The target is a TIGR00725 family protein, or possibly one domain of it.

Target sequence: MQVGVIGSGSCYDDVCEFAFRLGQLLAERGCVVINGGLGGVMEAVSRGVSSRGGVAIGIVPGKDRRDANPYCKYVIATNMGHARNMIIVHSSDVLVAVGGGYGTVSEMAIALKEGKRVVAYKPAVKLEGLIVVKTPEEAVSKALEGLE

Starting antibody Fv, with heavy (HC) and light (LC) chains each numbered sequentially: VH: QVQLQESGPGLVKPSETLSLTCTVSGGFNPEFPYGWGWIRQPPGKGLEWIGSIETTGETEYNPSLKSRVTISVDTSKNQFSLKMNSMTAADTAVYYCARESRHRYYGGGGYEDTAVRYWGQGTLVTVSS VL: QSALTQPPSVSGAPGQRVAISCTGSSANIGAGADVHWYQQLPRTAPKLLIYGNNERPSGVPDRFSGSQSGTSASLVITGLQPEDEADYFCQSWDNSLDMAVFGTGTKVTVL

The two are predicted to dock like this:
């Protein structure tokens, strides 16, 4: 199971804590986590995955794999800038959005248009079809429901 | 709720070492690598970041203070501390402990970002000869 | 000199709009560092008011808003109220100094 985790390149308190715990739980369920490889939510979830010996794959927007946070086990350098977000969506069986701004909203919208399940914590906008959750445990439960 | 409380002496003699402790209480995930910081404010003046430590022990310091500052964390006691050597009258300030939302920006030059989410109430430290 | 510059004071009558500028450089705001804002009421610790350029923590009224453009940021208070009389500080990360830097501070006076 490949789970895409999307969120801002910065995060604060409850959003970061959510992402970190989400990463731990997904790793414990044997999921591979796909993310943008940079900071904020991306770093927090990758760190949570790494703390449980799991696999986080960072899809970075630049040319250099060394741009990724140190908790991604594997890194793909794309040099695609924002277009790399499409790779994250297409590489994921299901997505979990953790807070975020315009970039995260864009990824949620693409995922929903592709018919993928999108679980969201504190989404910036309500999009029809989102599964809104309040805890990381609920997020994993809803994300994996009927798919494991 | 996260609460932070500074403790330590309010008066320090010139050339001596300041030692402050911050005790952390309230709801937080002890496995999460929070940033634990110190900020000071001379009376009637602005704020100066001193430095911070991540729960895992990684430190960052204001370069102008780095040679005389040590920040440490004791997770078993939910405490972190500041030691500042060679105090002078210029170091008289209110000292705040803080919990930081820390992250690094990767790519494009790479830098850290820190937002100070929770502040202690502050403790006045006077350096008096 | 501070890496982030703010006007020393601004004032307005109740109900009015005030804006506080925060001028940085290519080493901090211009490098893409987020801008955070703190409110410090008299004789109290600062309190996080705006983070991530334009996000409000729970409990901060929507009459406070932030924005960032180029090397500068702005905090706007609409519908100014007497309890808004405080000192306001911006803050970001500075890549040249390799540290968090705070603005010079702005006293808001409600007339």
């Amino acid at each position: 199971m490949q789970v895409g985790v999307i969120g801002s390149g910065s995060c604060y308190d409850d959003v970061c804590e959510f992402a970190f715990r989400l990463g731990q739980l997904l790793a414990e369920r044997g999921c591979v986590v796909i993310n943008g490889g940079l900071g904020g939510v991306m770093e927090a979830v990758s760190r949570g995955v790494s703390s449980r010996g799991g696999v986080a794959i960072g899809i970075v927007p630049g040319k250099d794999r060394r741009d990724a946070n140190p908790y991604c086990k594997y890194v793909i350098a794309t040099n695609m800038g924002h277009a790399r977000n499409m790779i994250i969506v297409h590489s994921s069986d299901v997505l979990v959005a953790v807070g975020g701004g315009y970039g995260t909203v864009s990824e949620m919208a693409i995922a929903l248009k592709e018919g993928k399940r999108v679980v969201a914590y504190k989404p910036a906008v309500k999009l029809e079809g989102l599964i809104v959750v309040k805890t990381p445990e609920e997020a994993v439960s809803k994300a994996l429901e009927g798919l494991e | 709720q996260v609460q932070l409380q500074e403790s330590g002496p309010g008066l320090v003699k010139p050339s001596e070492t300041l030692s402050l402790t911050c005790t952390v209480s309230g709801g937080f995930n002890p496995e999460f690598p929070y940033g634990w910081g110190w900020i000071r404010q001379p009376p009637g003046k602005g704020l100066e970041w001193i430095g911070s430590i991540e729960t895992t022990g990684e430190t960052e310091y204001n370069p102008s203070l780095k040679s005389r500052v040590t920040i440490s964390v004791d997770t078993s006691k939910n405490q972190f501390s500041l030691k500042m050597n060679s105090m002078t009258a210029a170091d008289t300030a209110v000292y705040y402990c803080a919990r930081e939302s820390r992250h690094r920006y990767y790519g494009g030059g790479g830098y850290e970002d820190t937002a100070v989410r929770y502040w202690g109430q502050g403790t006045l430290v006077t350096v008096s000869s | 000199q501070s890496a982030l510059t703010q006007p020393p004071s601004v004032s307005g009558a109740p109900g009015q709009r005030v804006a506080i500028s925060c001028t940085g450089s290519s080493a901090n705001i211009g490098a893409g560092a987020d801008v955070h804002w703190y409110q410090q009421l008299p004789r109290t610790a600062p309190k996080l008011l705006i983070y991530g350029n334009n996000e409000r923590p729970s409990g901060v009224p929507d009459r406070f808003s932030g924005s960032q453009s180029g090397t500068s940021a702005s905090l706007v208070i609409t519908g100014l109220q007497p309890e808004d009389e405080a000192d306001y500080f911006c803050q970001s990360w500075d890549n040249s100094l390799d540290m968090a830097v705070f603005g010079t501070g702005t006293k808001v006076t409600v007339l």

All structures and binding effects here come from computation rather than measurement.

What do HC H103S and D113E, both in CDR-H3, do to the starting baseline?

Result: Computed binding goes down. The serine hydrogen-bonds to the target's G40 backbone but gives up histidine's packing on target S10 and Y12. The longer glutamate loses aspartate's hydrogen bond to Y12, so both edits may loosen the hold on this target loop.

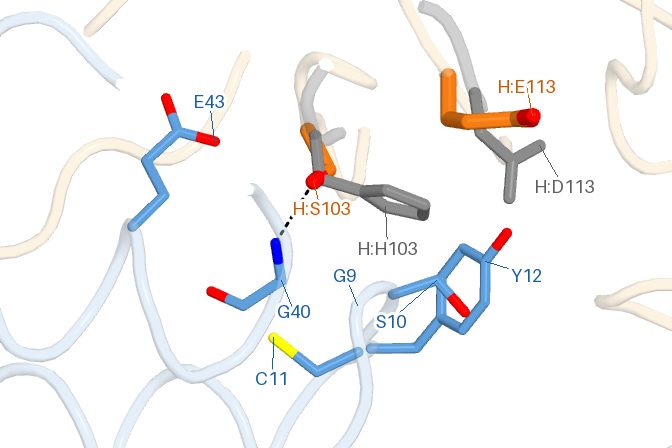
HC H103S and D113E near target S10, Y12 and G40, with old side chains gray, new ones orange and target residues blue. Each close-up shows one of several predicted models, with close polar atoms joined by dashes; the text counts only contacts that most of the models share.

How does the same CDR take HC R99N, R104Q and D113K?

Result: Computed binding falls. Neutral HC N99 cannot replace arginine's salt bridges to target D13 and E17, and HC K113 drops the Y12 hydrogen bond. HC Q104 gains a backbone hydrogen bond to target E43, but HC Y106 loses its own bond there. The losses appear to outweigh the gain.

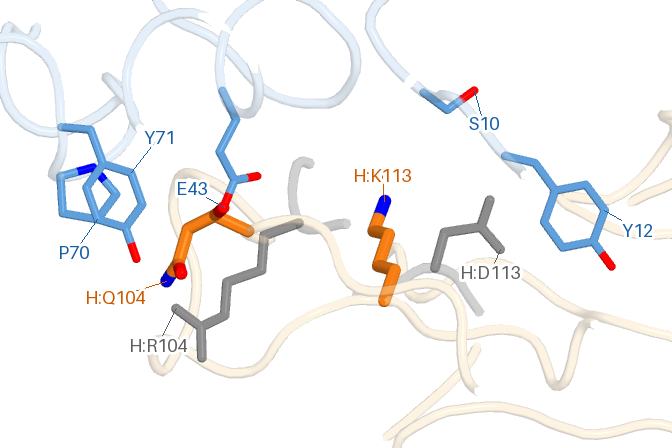
HC R104Q and D113K with target S10, Y12 and E43.

What about HC R117K and Y118V, at the end of CDR-H3?

Result: Computed binding stays about level, and the baseline stands. Lysine keeps the salt bridge to target D13 and adds packing on Y12, while the replaced tyrosine only grazed D13. Either positive side chain seems to serve.

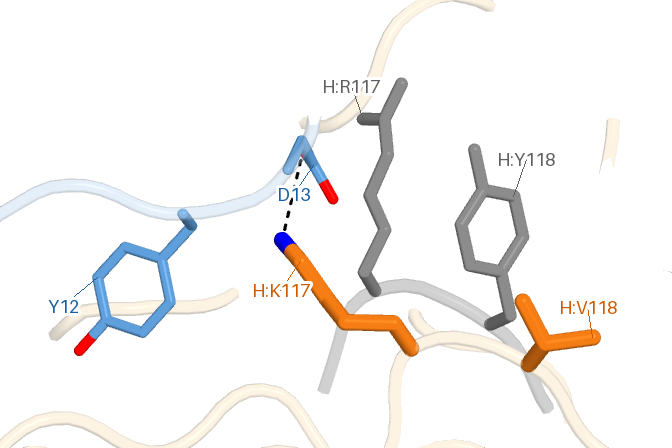
HC R117K and Y118V beside target Y12 and D13.

What happens with HC H103N and T114L in CDR-H3?

Result: Computed binding goes up, and both edits enter the baseline. Asparagine gives up packing on target Y12 but keeps S10 and hydrogen-bonds to the C11 backbone, a natural partner for an amide. That bond may explain the gain, even though HC R99 loses its bridge to target E17. HC 114 makes no lasting contact before or after, but its share cannot be separated.

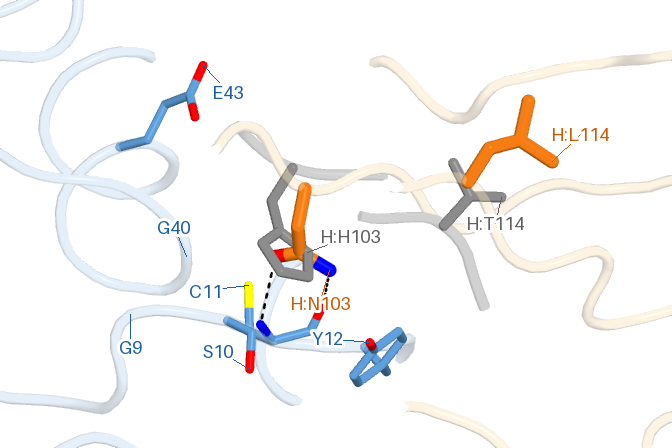
HC H103N and T114L with target S10, C11 and Y12.

How do HC P33V and Y34F fare in CDR-H1?

Result: Computed binding drops sharply. Valine still rests on target R47 but loses proline's contact with F20. Phenylalanine packs on target E17 yet lacks the hydroxyl that hydrogen-bonded to it. HC E54 also loses its salt bridge to R47, and new LC contacts with target Y12 apparently cannot compensate.

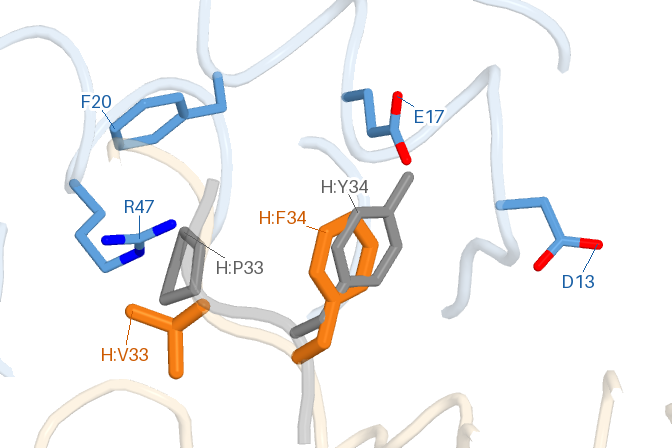
HC P33V and Y34F with target E17, F20 and R47.

Suppose CDR-H3 receives HC N103D and Y105M?

Result: This step lowers computed binding. Aspartate keeps the target C11 backbone bond and adds one to G40, but brings a negative charge close to target E43. Methionine loses tyrosine's packing on target S10. Repulsion, lost packing or both could be responsible.

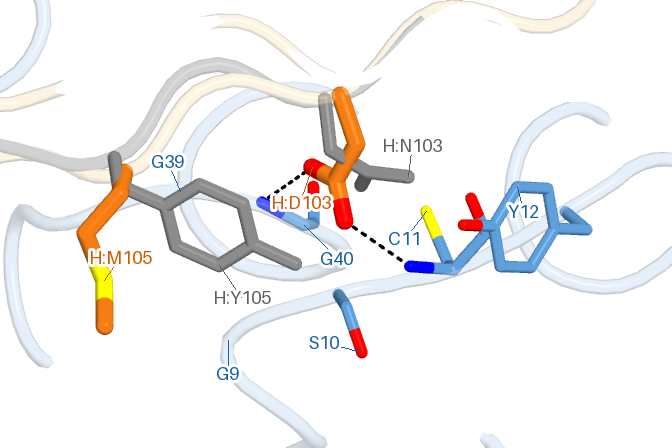
HC N103D and Y105M near target S10, C11 and G40.

What follows from HC T56H, HC Y118F and the framework edit LC Y51R?

Result: Computed binding hardly moves, so none is kept. LC R51 preserves tyrosine's packing on target Y12 and adds a salt bridge to D13, without an overall gain. HC 56, in CDR-H2, and HC 118 still only brush target R47 and D13, respectively.

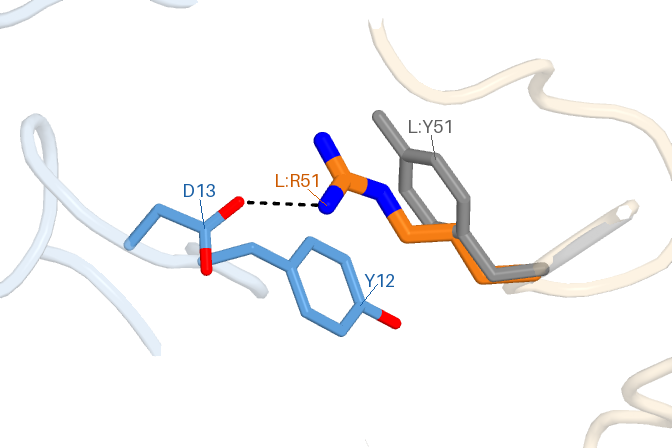
LC Y51R beside target Y12 and D13.

What comes of HC F28K, near the CDR-H1 contacts, with HC G108P and A115L in CDR-H3?

Result: Computed binding rises, and the baseline takes all three. Leucine packs on target Y12, which alanine scarcely reached, plausibly supplying a nonpolar surface for the ring. HC 28 remains without stable contact, and HC 108 still skims target D67, on which HC Y106 stops packing. Proline might stiffen the loop, but no edit is tested alone.

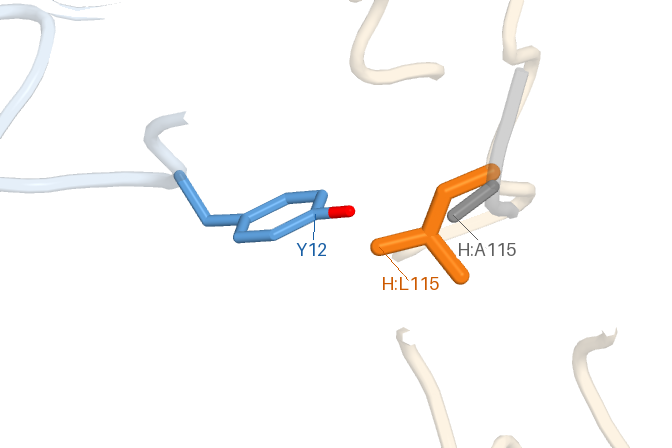
HC A115L next to target Y12.

How does the baseline respond to HC E31D in CDR-H1 and HC R102L in CDR-H3?

Result: Computed binding declines. Aspartate retains the salt bridge to target R52 but loses the hydrogen bond to Q24, probably because it is one carbon shorter. HC 102 has no persistent contact as either residue.

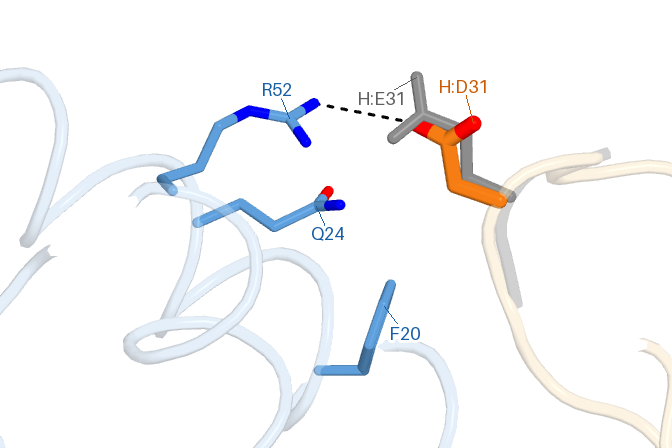
HC E31D with target F20, Q24 and R52.

What if HC Y34N and Y106L are combined with LC D34L in CDR-L1?

Result: Computed binding goes far down. HC Y106 lay across target L38, G39, E43 and A68 to P70, hydrogen-bonding to E43, and leucine holds none of this. HC N34 loses target E17, LC L34 cannot hydrogen-bond to Y12, and HC R99 lets go of D13. The damage is too widespread to assign to one edit.

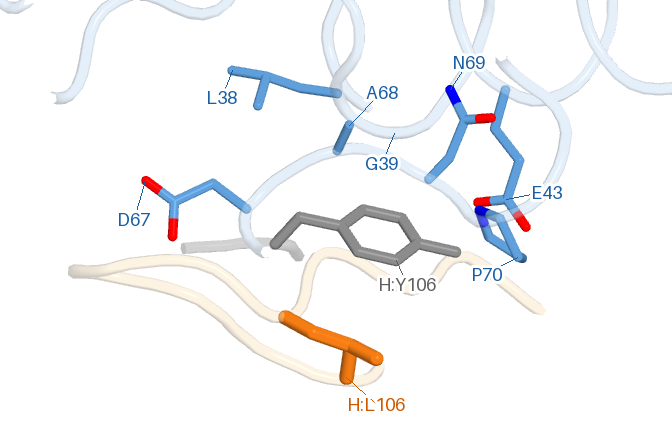
HC Y106L with target L38, G39, E43 and A68 to P70.

Where do HC Y34S and N103D lead?

Result: Computed binding falls steeply. No reliable bound arrangement is predicted, so the new contacts cannot be read. Serine is probably too short to replace tyrosine against target E17, and this aspartate earlier sat close to the like-charged target E43.

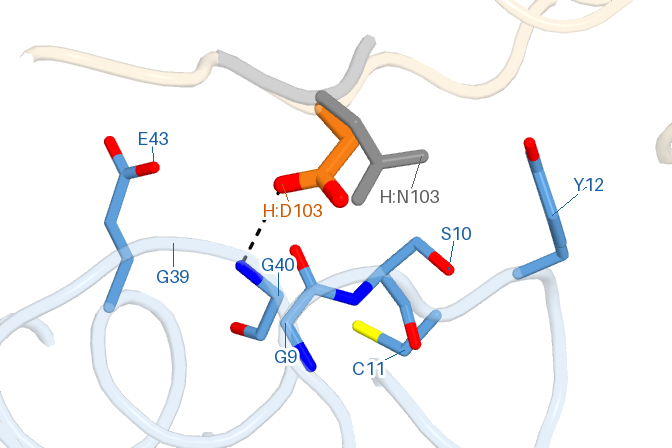
HC N103D near target S10, C11 and E43.

What is the effect of HC E31N and F32L in CDR-H1, plus HC Y105E?

Result: There is a large drop in computed binding. Uncharged asparagine loses both the target R52 salt bridge and the Q24 hydrogen bond. Leucine keeps only target F20, where phenylalanine also covered C16 and E17. HC 105 lacks firm contact before and after, which points toward the CDR-H1 edits.

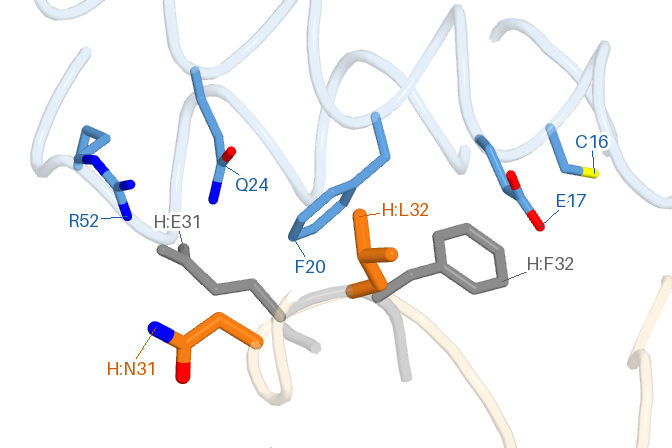
HC E31N and F32L with target C16, E17, F20, Q24 and R52.

And HC F32L paired with HC G107S in CDR-H3?

Result: Computed binding again goes down sharply. Leucine reaches target E17 and F20 but still misses C16, suggesting that this helix face suits a broad aromatic ring. Serine loses glycine's faint touch on target D67 and could also restrict the loop's shape.

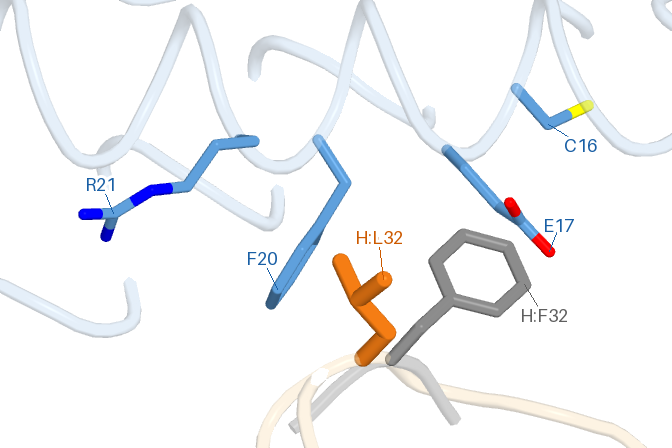
HC F32L against target C16, E17 and F20.

What do HC S101W in CDR-H3 and LC Y51D bring?

Result: Computed binding sinks a long way. Tryptophan packs on target Y12 and D13, which serine only grazed, but the binder shifts and HC R99 loses its D13 salt bridge. The ring may be too bulky here. LC D51 also gives up packing on Y12.

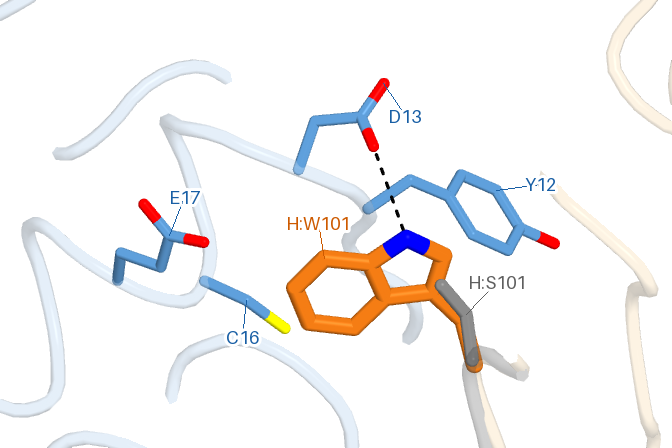
HC S101W with target Y12, D13, C16 and E17.

How about HC Y34R, HC T56Y and LC Y51M?

Result: Computed binding goes down. Arginine forms a salt bridge with target E17 in place of tyrosine's packing and hydrogen bond, perhaps a poor trade. LC M51 largely loses contact with target Y12, and HC 56 still only skims R47.

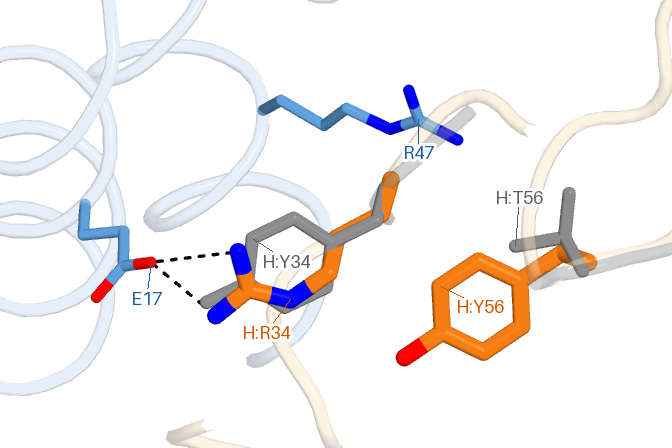
HC Y34R and T56Y with target E17 and R47.

What changes with HC S101N and, in CDR-L3, LC D98K?

Result: Computed binding goes up, and both edits are kept. Asparagine packs on target Y12, perhaps filling space that serine left without tryptophan's bulk. HC D113 loses its Y12 hydrogen bond, but CDR-H1 gains contacts: HC P30 packs on target E17, HC E31 on F20, and HC Y34 bonds to the D13 backbone. LC 98 has no stable contact either way, though its charge reversal could matter at a distance.

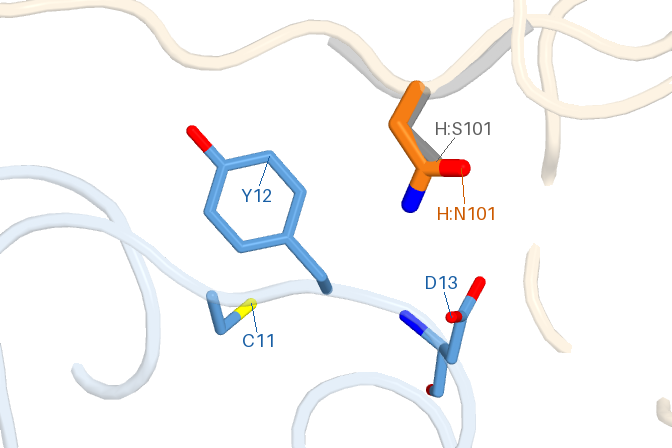
HC S101N beside target C11, Y12 and D13.

This baseline is the best design overall, with a confidently predicted interface and computed binding far above the start. It carries HC F28K, S101N, H103N, G108P, T114L and A115L, plus LC D98K.

Final sequence: VH: QVQLQESGPGLVKPSETLSLTCTVSGGKNPEFPYGWGWIRQPPGKGLEWIGSIETTGETEYNPSLKSRVTISVDTSKNQFSLKMNSMTAADTAVYYCARENRNRYYGPGGYEDLLVRYWGQGTLVTVSS VL: QSALTQPPSVSGAPGQRVAISCTGSSANIGAGADVHWYQQLPRTAPKLLIYGNNERPSGVPDRFSGSQSGTSASLVITGLQPEDEADYFCQSWDNSLKMAVFGTGTKVTVL

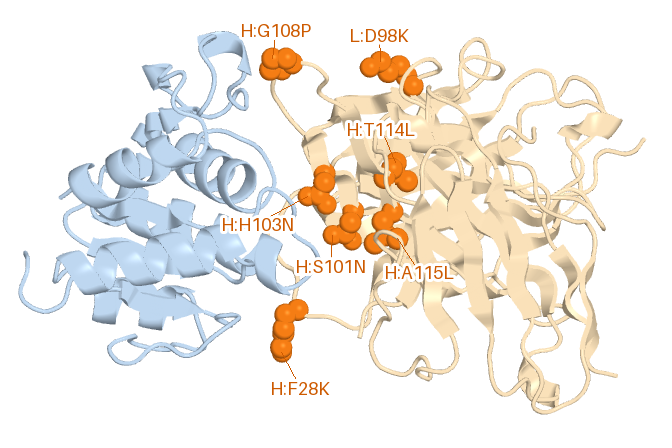
The final complex, with the target pale blue, the binder pale orange and side chains that differ from the start as orange spheres.

So what does this target want? Along its helices, the predictions favor a long acid at HC 31 for Q24 and R52, phenylalanine at HC 32 for C16, E17 and F20, and proline at HC 33 for F20 and R47. Tyrosine at HC 34 offers target E17 both ring and hydroxyl, and glutamate at HC 54 pairs with target R47. Tyrosine at HC 106 spans the target's L38–G39 and A68–P70 loops and bonds to E43, which HC R104 also bridges.

Around the target's S10–D13 loop, they favor neutral amides at HC 101 and 103, leucine at HC 115 and tyrosine or arginine at LC 51 against Y12, and positive charges at HC 99 and 117 for D13.

They disfavor shortening or neutralizing HC 31, replacing the aromatic rings at HC 32, 34 and 106, removing the HC 34 hydroxyl, bulk at HC 101, and an acid at HC 103 near target E43. Because every step combines edits, these preferences remain inferences.